Fitting a minibinder to the sheet of a bacterial cyclase

An exposed beta sheet poses a mixed chemical problem: a partner must cover greasy side chains while accommodating the charges and backbone groups around them. The target here, a bacterial cyclase or possibly one domain of it, offered such a surface to a 73-residue minibinder. Nothing was measured at the bench; the structures were predicted, and every effect was judged by computation.

Target sequence: MAFVLVRHKVRDYAKWKRAYDAHAPMRRKAALRQKALLRSVRNPKDVLILFQAASLSKAKAFTSSANLRKVMKEAGVVGKPEITHLK

Starting binder: SAAAELARRRARQARLAAQITRAMMARVFRLPGAKYYVEEVPEDEEEEEEDELEREMDDFLRRLLNYINRLAQ

This is the structural model for those sequences.
Amino acid sequence: MAFVLVRHKVRDYAKWKRAYDAHAPMRRKAALRQKALLRSVRNPKDVLILFQAASLSKAKAFTSSANLRKVMKEAGVVGKPEITHLK
Amino acid sequence: SAAAELARRRARQARLAAQITRAMMARVFRLPGAKYYVEEVPEDEEEEEEDELEREMDDFLRRLLNYINRLAQ
């Protein structure tokens, strides 16, 4: 079992969440299953996402892809996302 | 009651998620003191499948916490 932990801030949570949900098929192709989505108490635009990764290699290819970077920017992710892969 | 049992299970899962989140912010992301609340977890409409989903989540969080604790060593 591998894990992918993602943290980033978003400009508008509701807009980001719609784009995030619409992107679910791409996460499935990367063998990522969302286990939890969390928001900061002090800043609800600060989002933490926990994934179970069935394939660490597919997960790394997905999280480093130019397409994901473009999708994150279009969804309103601010700054550089923090992404950690754990084995 | 079944409703009370479900509520206690979900409260426990939320507490575990908060505990894991705190450890991650301190050890993985280096942002100690940050607090997060669970906005979304997987759901199922069937009670038996919901029990299995809860066991899967507990196993996931336990394994993640064990991993994070090893990073501190």
């Amino acid at each position: 079992m591998a894990f992918v932990l993602v943290r980033h801030k978003v400009r508008d949570y509701a807009k980001w969440k719609r784009a995030y949900d619409a992107h679910a098929p791409m996460r499935r192709k990367a063998a990522l299953r969302q286990k939890a989505l969390l928001r900061s108490v002090r800043n609800p635009k600060d989002v933490l996402i926990l994934f179970q990764a069935a394939s660490l290699s597919k997960a790394k290819a997905f999280t480093s892809s130019a397409n994901l970077r473009k999708v994150m920017k279009e969804a309103g992710v601010v700054g550089k996302p923090e992404i950690t892969h754990l084995k | 009651s079944a409703a009370a049992e479900l509520a206690r299970r979900r409260a426990r899962q939320a507490r575990l998620a908060a505990q894991i989140t705190r450890a991650m912010m301190a050890r993985v992301f280096r942002l100690p003191g940050a607090k997060y609340y669970v906005e979304e977890v997987p759901e199922d409409e069937e009670e038996e499948e919901e029990d299995e989903l809860e066991r899967e989540m507990d196993d996931f969080l336990r394994r993640l916490l064990n991993y994070i604790n090893r990073l501190a060593q």

The starting binder laid two helices on the sheet and paired a short strand with the backbone of target Leu37 and Arg39. Each mutant of the binder was compared with the parent, the best design up to that point.

The first mutant combined p.Tyr37Glu, p.Glu40Gln and p.Asp58Asn, and the modelled interface improved greatly, making it the parent. Strand residue Glu37 kept the backbone pairing without tyrosine's packing. Gln40 traded a salt bridge with target Lys17 for a hydrogen bond, perhaps relieving repulsion from target Asp21. In the second helix, Asn58 gained a hydrogen bond to target Lys35. The binder also shifted, bringing its Leu16 onto the target, so credit could not be assigned.

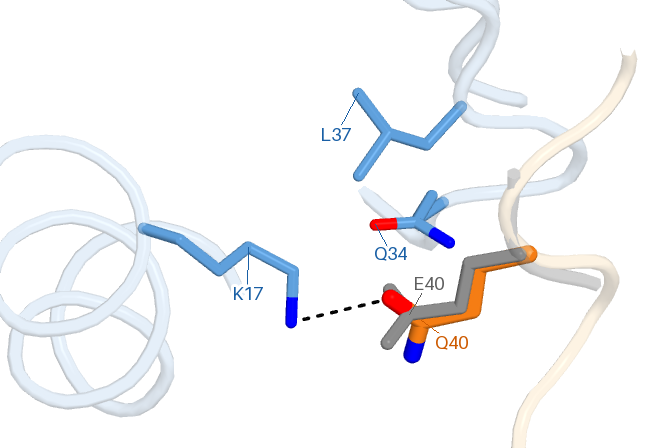
The p.Glu40Gln site, with the old side chain gray, the new one orange, and target Lys17, Gln34 and Leu37 blue. These views use one predicted model apiece and draw its polar contacts as dashes; only those that persist from model to model count as bonds in the text.

With p.Gln13Asn, p.Leu16Met and p.Lys35Gly, the modelled interface deteriorated sharply. In the first helix, Leu16 had covered target Met1, Phe3, Leu86 and Lys87; in the shifted pose, neither Met16 nor Asn13 held a contact. Loop residue Gly35 kept its backbone bond to target Val41 but lost the packing.

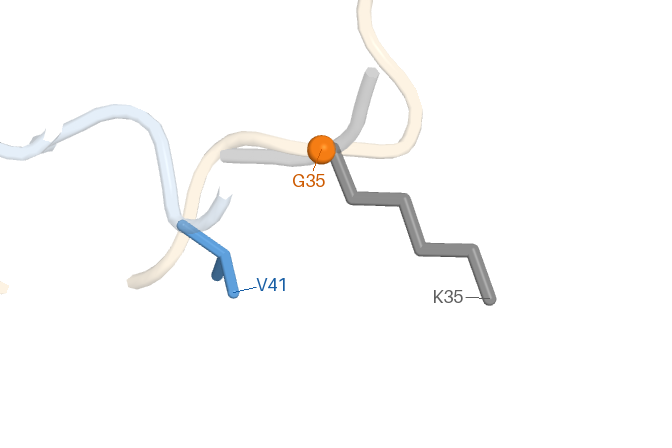
The p.Lys35Gly site beside target Val41.

The pair p.Leu31Met and p.Val41Ile improved the modelled interface and was carried forward. Neither new loop residue touched the target consistently, so the benefit may have been indirect: binder Arg27 and Ile68 now reached target Arg7 and Leu38, respectively.

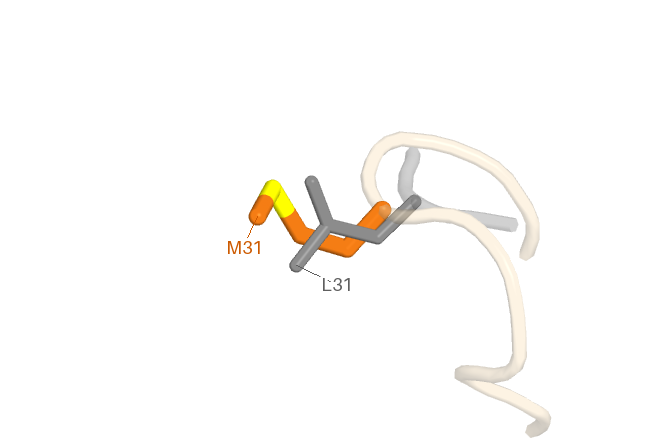
The p.Leu31Met site, with no target residue near enough to draw.

Next came p.Glu39Leu, p.Pro42Ala and p.Leu61Phe, and the modelled interface deteriorated. Leu39 preserved the strand pairing but gave up a salt bridge to target Arg39. Ala42 gained a backbone bond to target Lys35, while Phe61 left that residue for target Leu50. The lost charge, or contacts shed by the first helix, may have outweighed the gains.

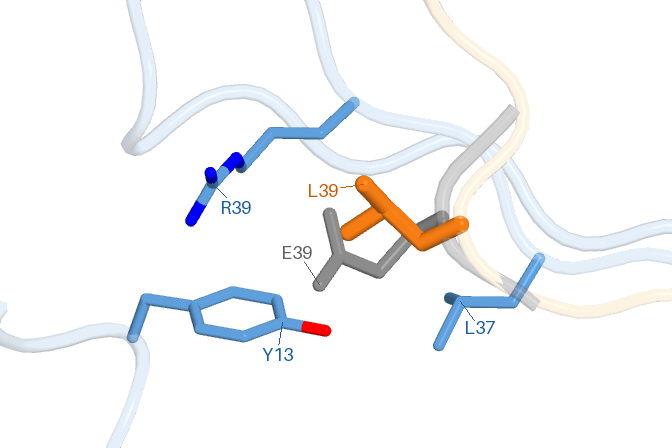
The p.Glu39Leu site with target Tyr13, Leu37 and Arg39.

After p.Arg12Ser, p.Met24Ala and p.Ala72Val, the modelled interface deteriorated severely, leaving no reliable placement. Arg12 and Ala72 had made little contact, whereas first-helix Met24 had rested on target Leu5, Leu38 and Leu48. Uncovering those leucines seemed the likeliest cause.

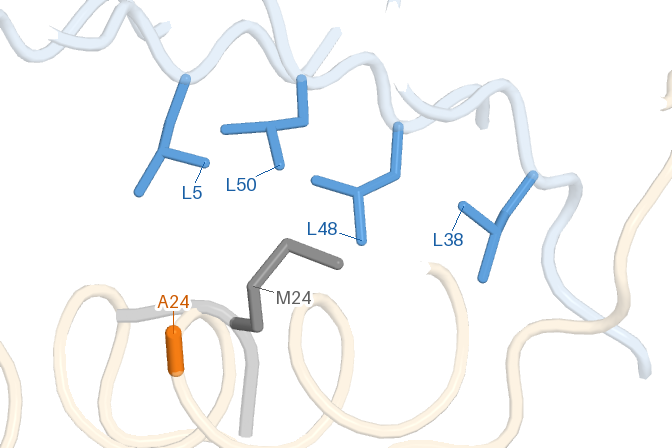
The p.Met24Ala site with target Leu5, Leu38, Leu48 and Leu50.

The strand substitutions p.Glu37Asp and p.Gln40Met made the modelled interface deteriorate markedly. Both kept their backbone bonds, but methionine could not reproduce glutamine's hydrogen bond to target Lys17, and both helices lost contacts. The two effects could not be separated.

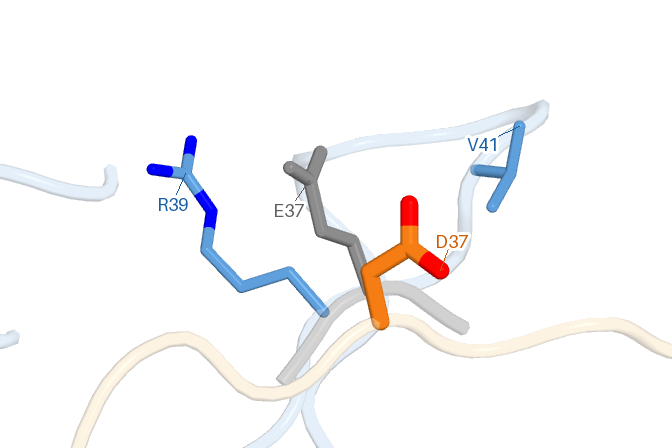
The p.Glu37Asp site with target Arg39 and Val41.

Combining p.Ile20Tyr, p.Arg27Gln and p.Gln40Thr brought a large deterioration, with no dependable modelled complex. In the first helix, Ile20 had touched target Phe3, and Arg27 had formed a salt bridge with target Glu82. Added bulk, lost charge or threonine's shorter reach toward target Lys17 could each have contributed.

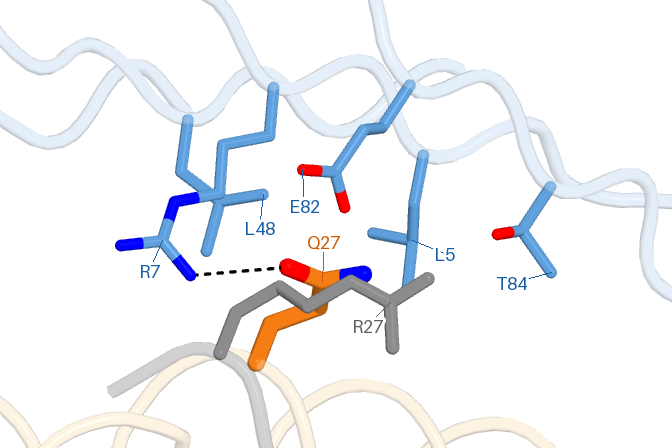
The p.Arg27Gln site with target Leu5, Arg7, Leu48, Glu82 and Thr84.

With p.Arg30Ser, p.Pro42Arg and p.Leu61Gly, the modelled interface deteriorated so far that the binder's position became uncertain. Arg30 had paired with target Glu82, Pro42 had touched target Lys35, and Leu61 had covered target Phe3 and Lys35. Glycine would remove that cover and might loosen the second helix.

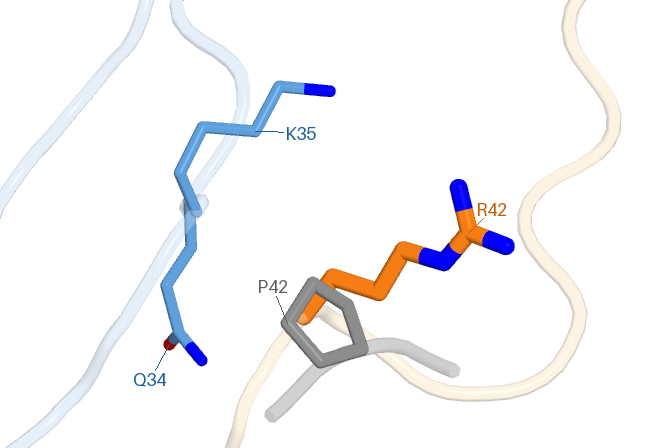
The p.Pro42Arg site with target Gln34 and Lys35.

A mutant carrying p.Ala17Ile, p.Arg27Thr and p.Tyr36Ala improved the modelled interface and became the parent. Thr27 still lay against target Arg7 and Leu48 but lost the salt bridge, Ala36 surrendered tyrosine's broad packing, and Ile17 made no lasting contact. The backbone of binder Arg30 gained a hydrogen bond to target Arg7, so perhaps smaller side chains let the helix end settle closer.

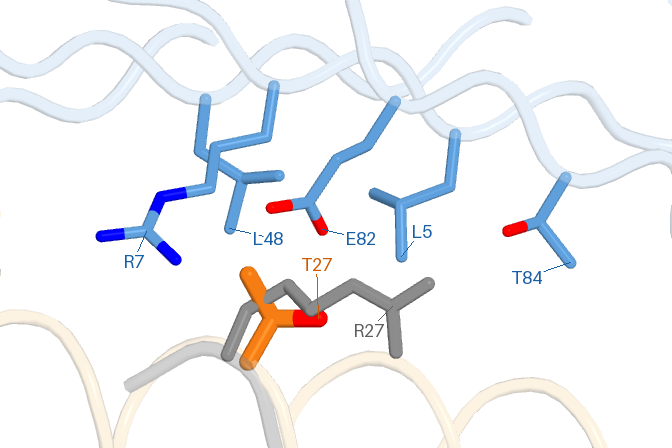
The p.Arg27Thr site with target Leu5, Arg7, Leu48, Glu82 and Thr84.

Introducing p.Val28Ile and p.Glu39Gln left the modelled interface essentially unchanged, and the parent stayed. First-helix position 28 only grazed the target with either side chain, and position 39 had no persistent contact in this parent or the mutant.

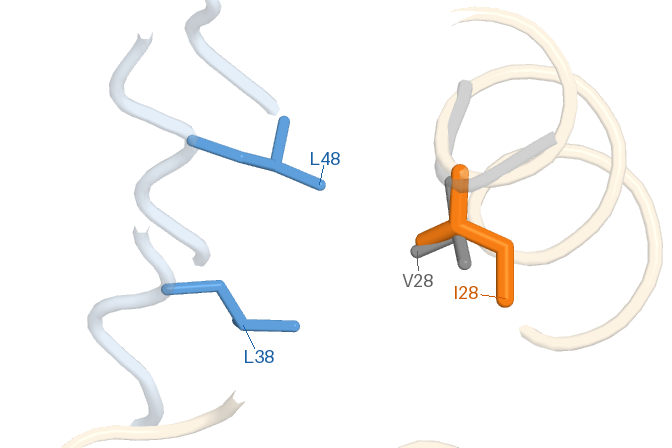
The p.Val28Ile site with target Leu38 and Leu48.

With the loop substitutions p.Ile41Val, p.Pro42Glu and p.Glu50Met, the modelled interface held level, and none was kept. Val41 lost isoleucine's contact with target Lys35, apparently at little cost, while the other two positions remained unengaged.

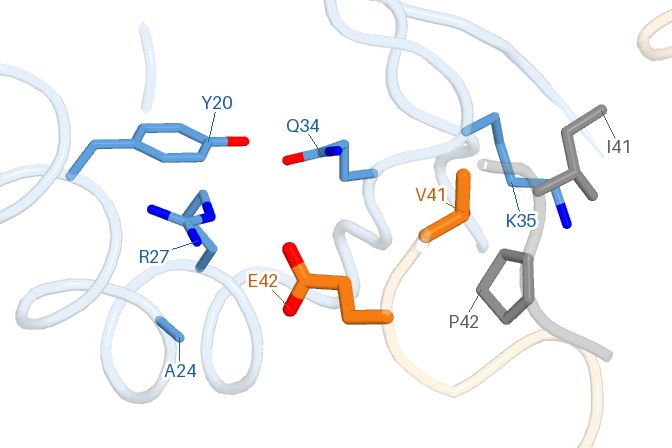
The p.Pro42Glu and p.Ile41Val sites, old binder overlaid on the new pose, with target Tyr20, Ala24, Arg27, Gln34 and Lys35.

Then came p.Met31Leu, p.Glu54Asp and p.Asn58Asp, and the modelled interface deteriorated steeply. By now binder Met31 nestled among target Arg7, Ser40, Asp46, Val47 and Leu48; branched leucine missed Arg7 and Val47. In the second helix, the shorter Asp54 lost a salt bridge to target Arg33. A new one between Asp58 and target Lys35 evidently did not compensate.

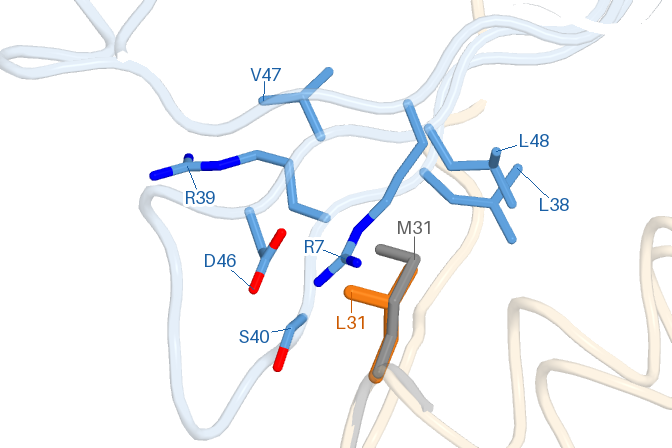
The p.Met31Leu site with target Arg7, Leu38, Arg39, Ser40, Asp46, Val47 and Leu48.

Under p.Leu16Phe, p.Ala36Leu and p.Ile68Leu, the modelled interface deteriorated drastically, and no trustworthy pose emerged. Leu16 had fitted against the target's two chain ends, while Ala36 and Ile68 lay by target Leu38. All replacements were hydrophobic, which suggested a problem of size or shape.

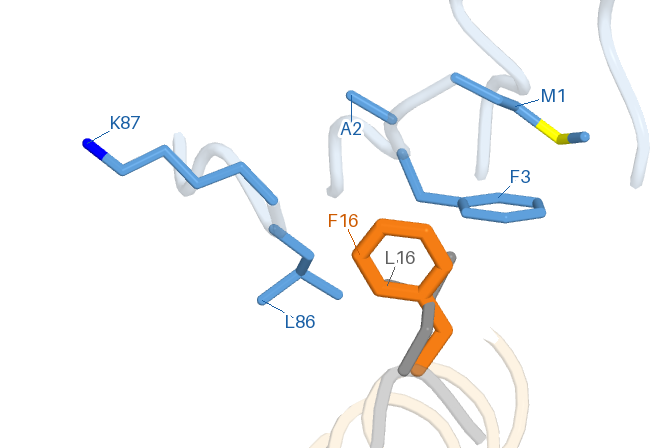
The p.Leu16Phe site with target Met1, Ala2, Phe3, Leu86 and Lys87.

Together, p.Val28Ile, p.Phe29Arg and p.Ala34Gly improved the modelled interface, giving a new parent. Ile28 now rested on target Leu48, while Arg29 and Gly34 held no contacts. Binder Lys35 regained a backbone bond to target Val41. Since Ile28 had appeared earlier without benefit, a more flexible loop or a more polar helix surface may have helped.

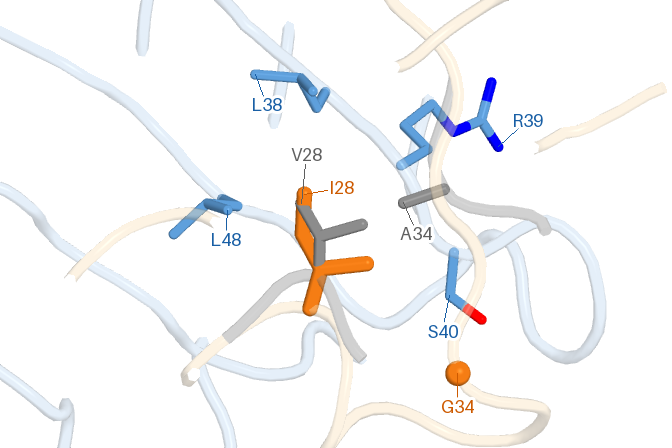
The p.Val28Ile and p.Ala34Gly sites with target Leu38, Arg39, Ser40 and Leu48.

The set p.Met24Leu, p.Ala36Gly and p.Met57Arg caused the modelled interface to deteriorate greatly. Positions 24 and 36 both let go of target Leu38, and second-helix Arg57 kept target Phe3 but lost target Met1. Binder Glu37 also lost its backbone bond to target Arg39, possibly because glycine slackened the strand.

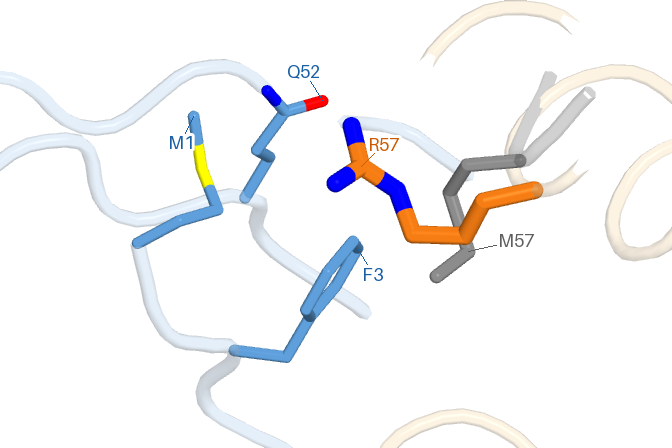
The p.Met57Arg site with target Met1, Phe3 and Gln52.

With p.Thr27Pro, p.Met31Glu and p.Gln40Glu, the modelled interface deteriorated heavily and the binder could not be placed reliably. Proline probably disturbed the helix where Thr27 had met target Arg7 and Leu48. The glutamates may have been repelled by target Asp46, which Met31 had touched, and target Asp21.

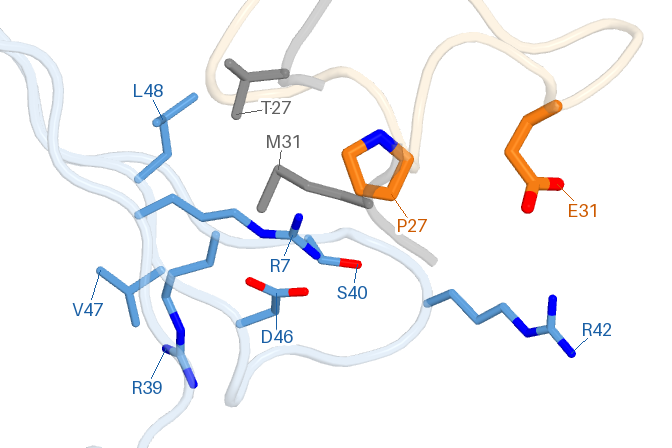
The p.Met31Glu and p.Thr27Pro sites, mutant overlaid on the parent's pose, with target Arg7, Arg39, Ser40, Arg42, Asp46, Val47 and Leu48.

After p.Gln40Phe and p.Glu43Gln, the modelled interface was much the same, so the parent remained. Phe40 kept the backbone bond to target Leu37 and exchanged the hydrogen bond with target Lys17 for packing against target Gln34. Loop residue Gln43 lost a salt bridge to target Arg27. Those polar contacts seemed dispensable, or offset by the ring.

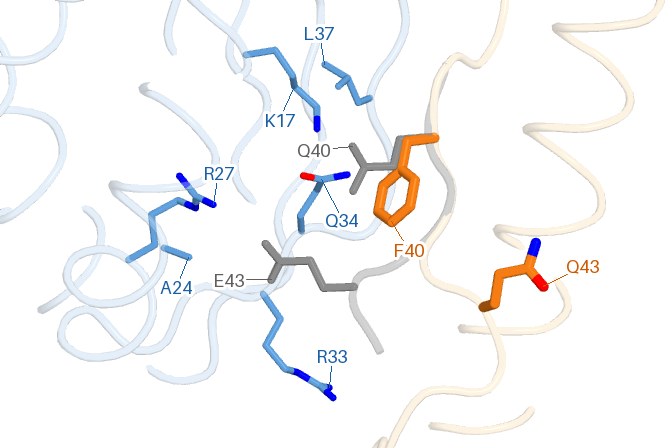
The p.Gln40Phe and p.Glu43Gln sites with target Lys17, Ala24, Arg27, Arg33, Gln34 and Leu37.

The best design overall was therefore the mutant that added p.Val28Ile, p.Phe29Arg and p.Ala34Gly. It inherited p.Ala17Ile, p.Arg27Thr, p.Leu31Met, p.Tyr36Ala, p.Tyr37Glu, p.Glu40Gln, p.Val41Ile and p.Asp58Asn. Its interface was confidently predicted and greatly improved over the start.

Final binder: SAAAELARRRARQARLIAQITRAMMATIRRMPGGKAEVEQIPEDEEEEEEDELEREMNDFLRRLLNYINRLAQ

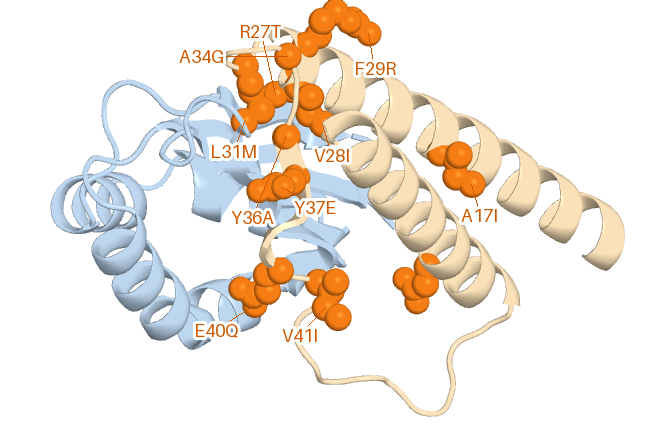
The final complex, target pale blue and binder pale orange, with side chains that differ from the start as orange spheres.

What, then, did this target want? The predictions favored a strand pairing through binder positions 37, 39 and 40 with target Arg39 and Leu37, beside closely fitted hydrophobic side chains. Binder Leu16, Ile20, Met57 and Leu61 surrounded target Phe3, while binder Met24, Ile28 and Ile68 covered the sheet's leucines. The preferred design also had compact Thr27 and flexible Met31 against target Arg7, a small alanine at 36, acidic Glu39 by target Arg39, and neutral side chains at 40 and 58.

The predictions disfavored mutants that shortened Met24, put aromatic rings at 16 or 20, placed glycine or proline in the contacting helices or strand, or brought acids near target Asp21 and Asp46. Because substitutions always came in groups, each of these preferences remained an inference.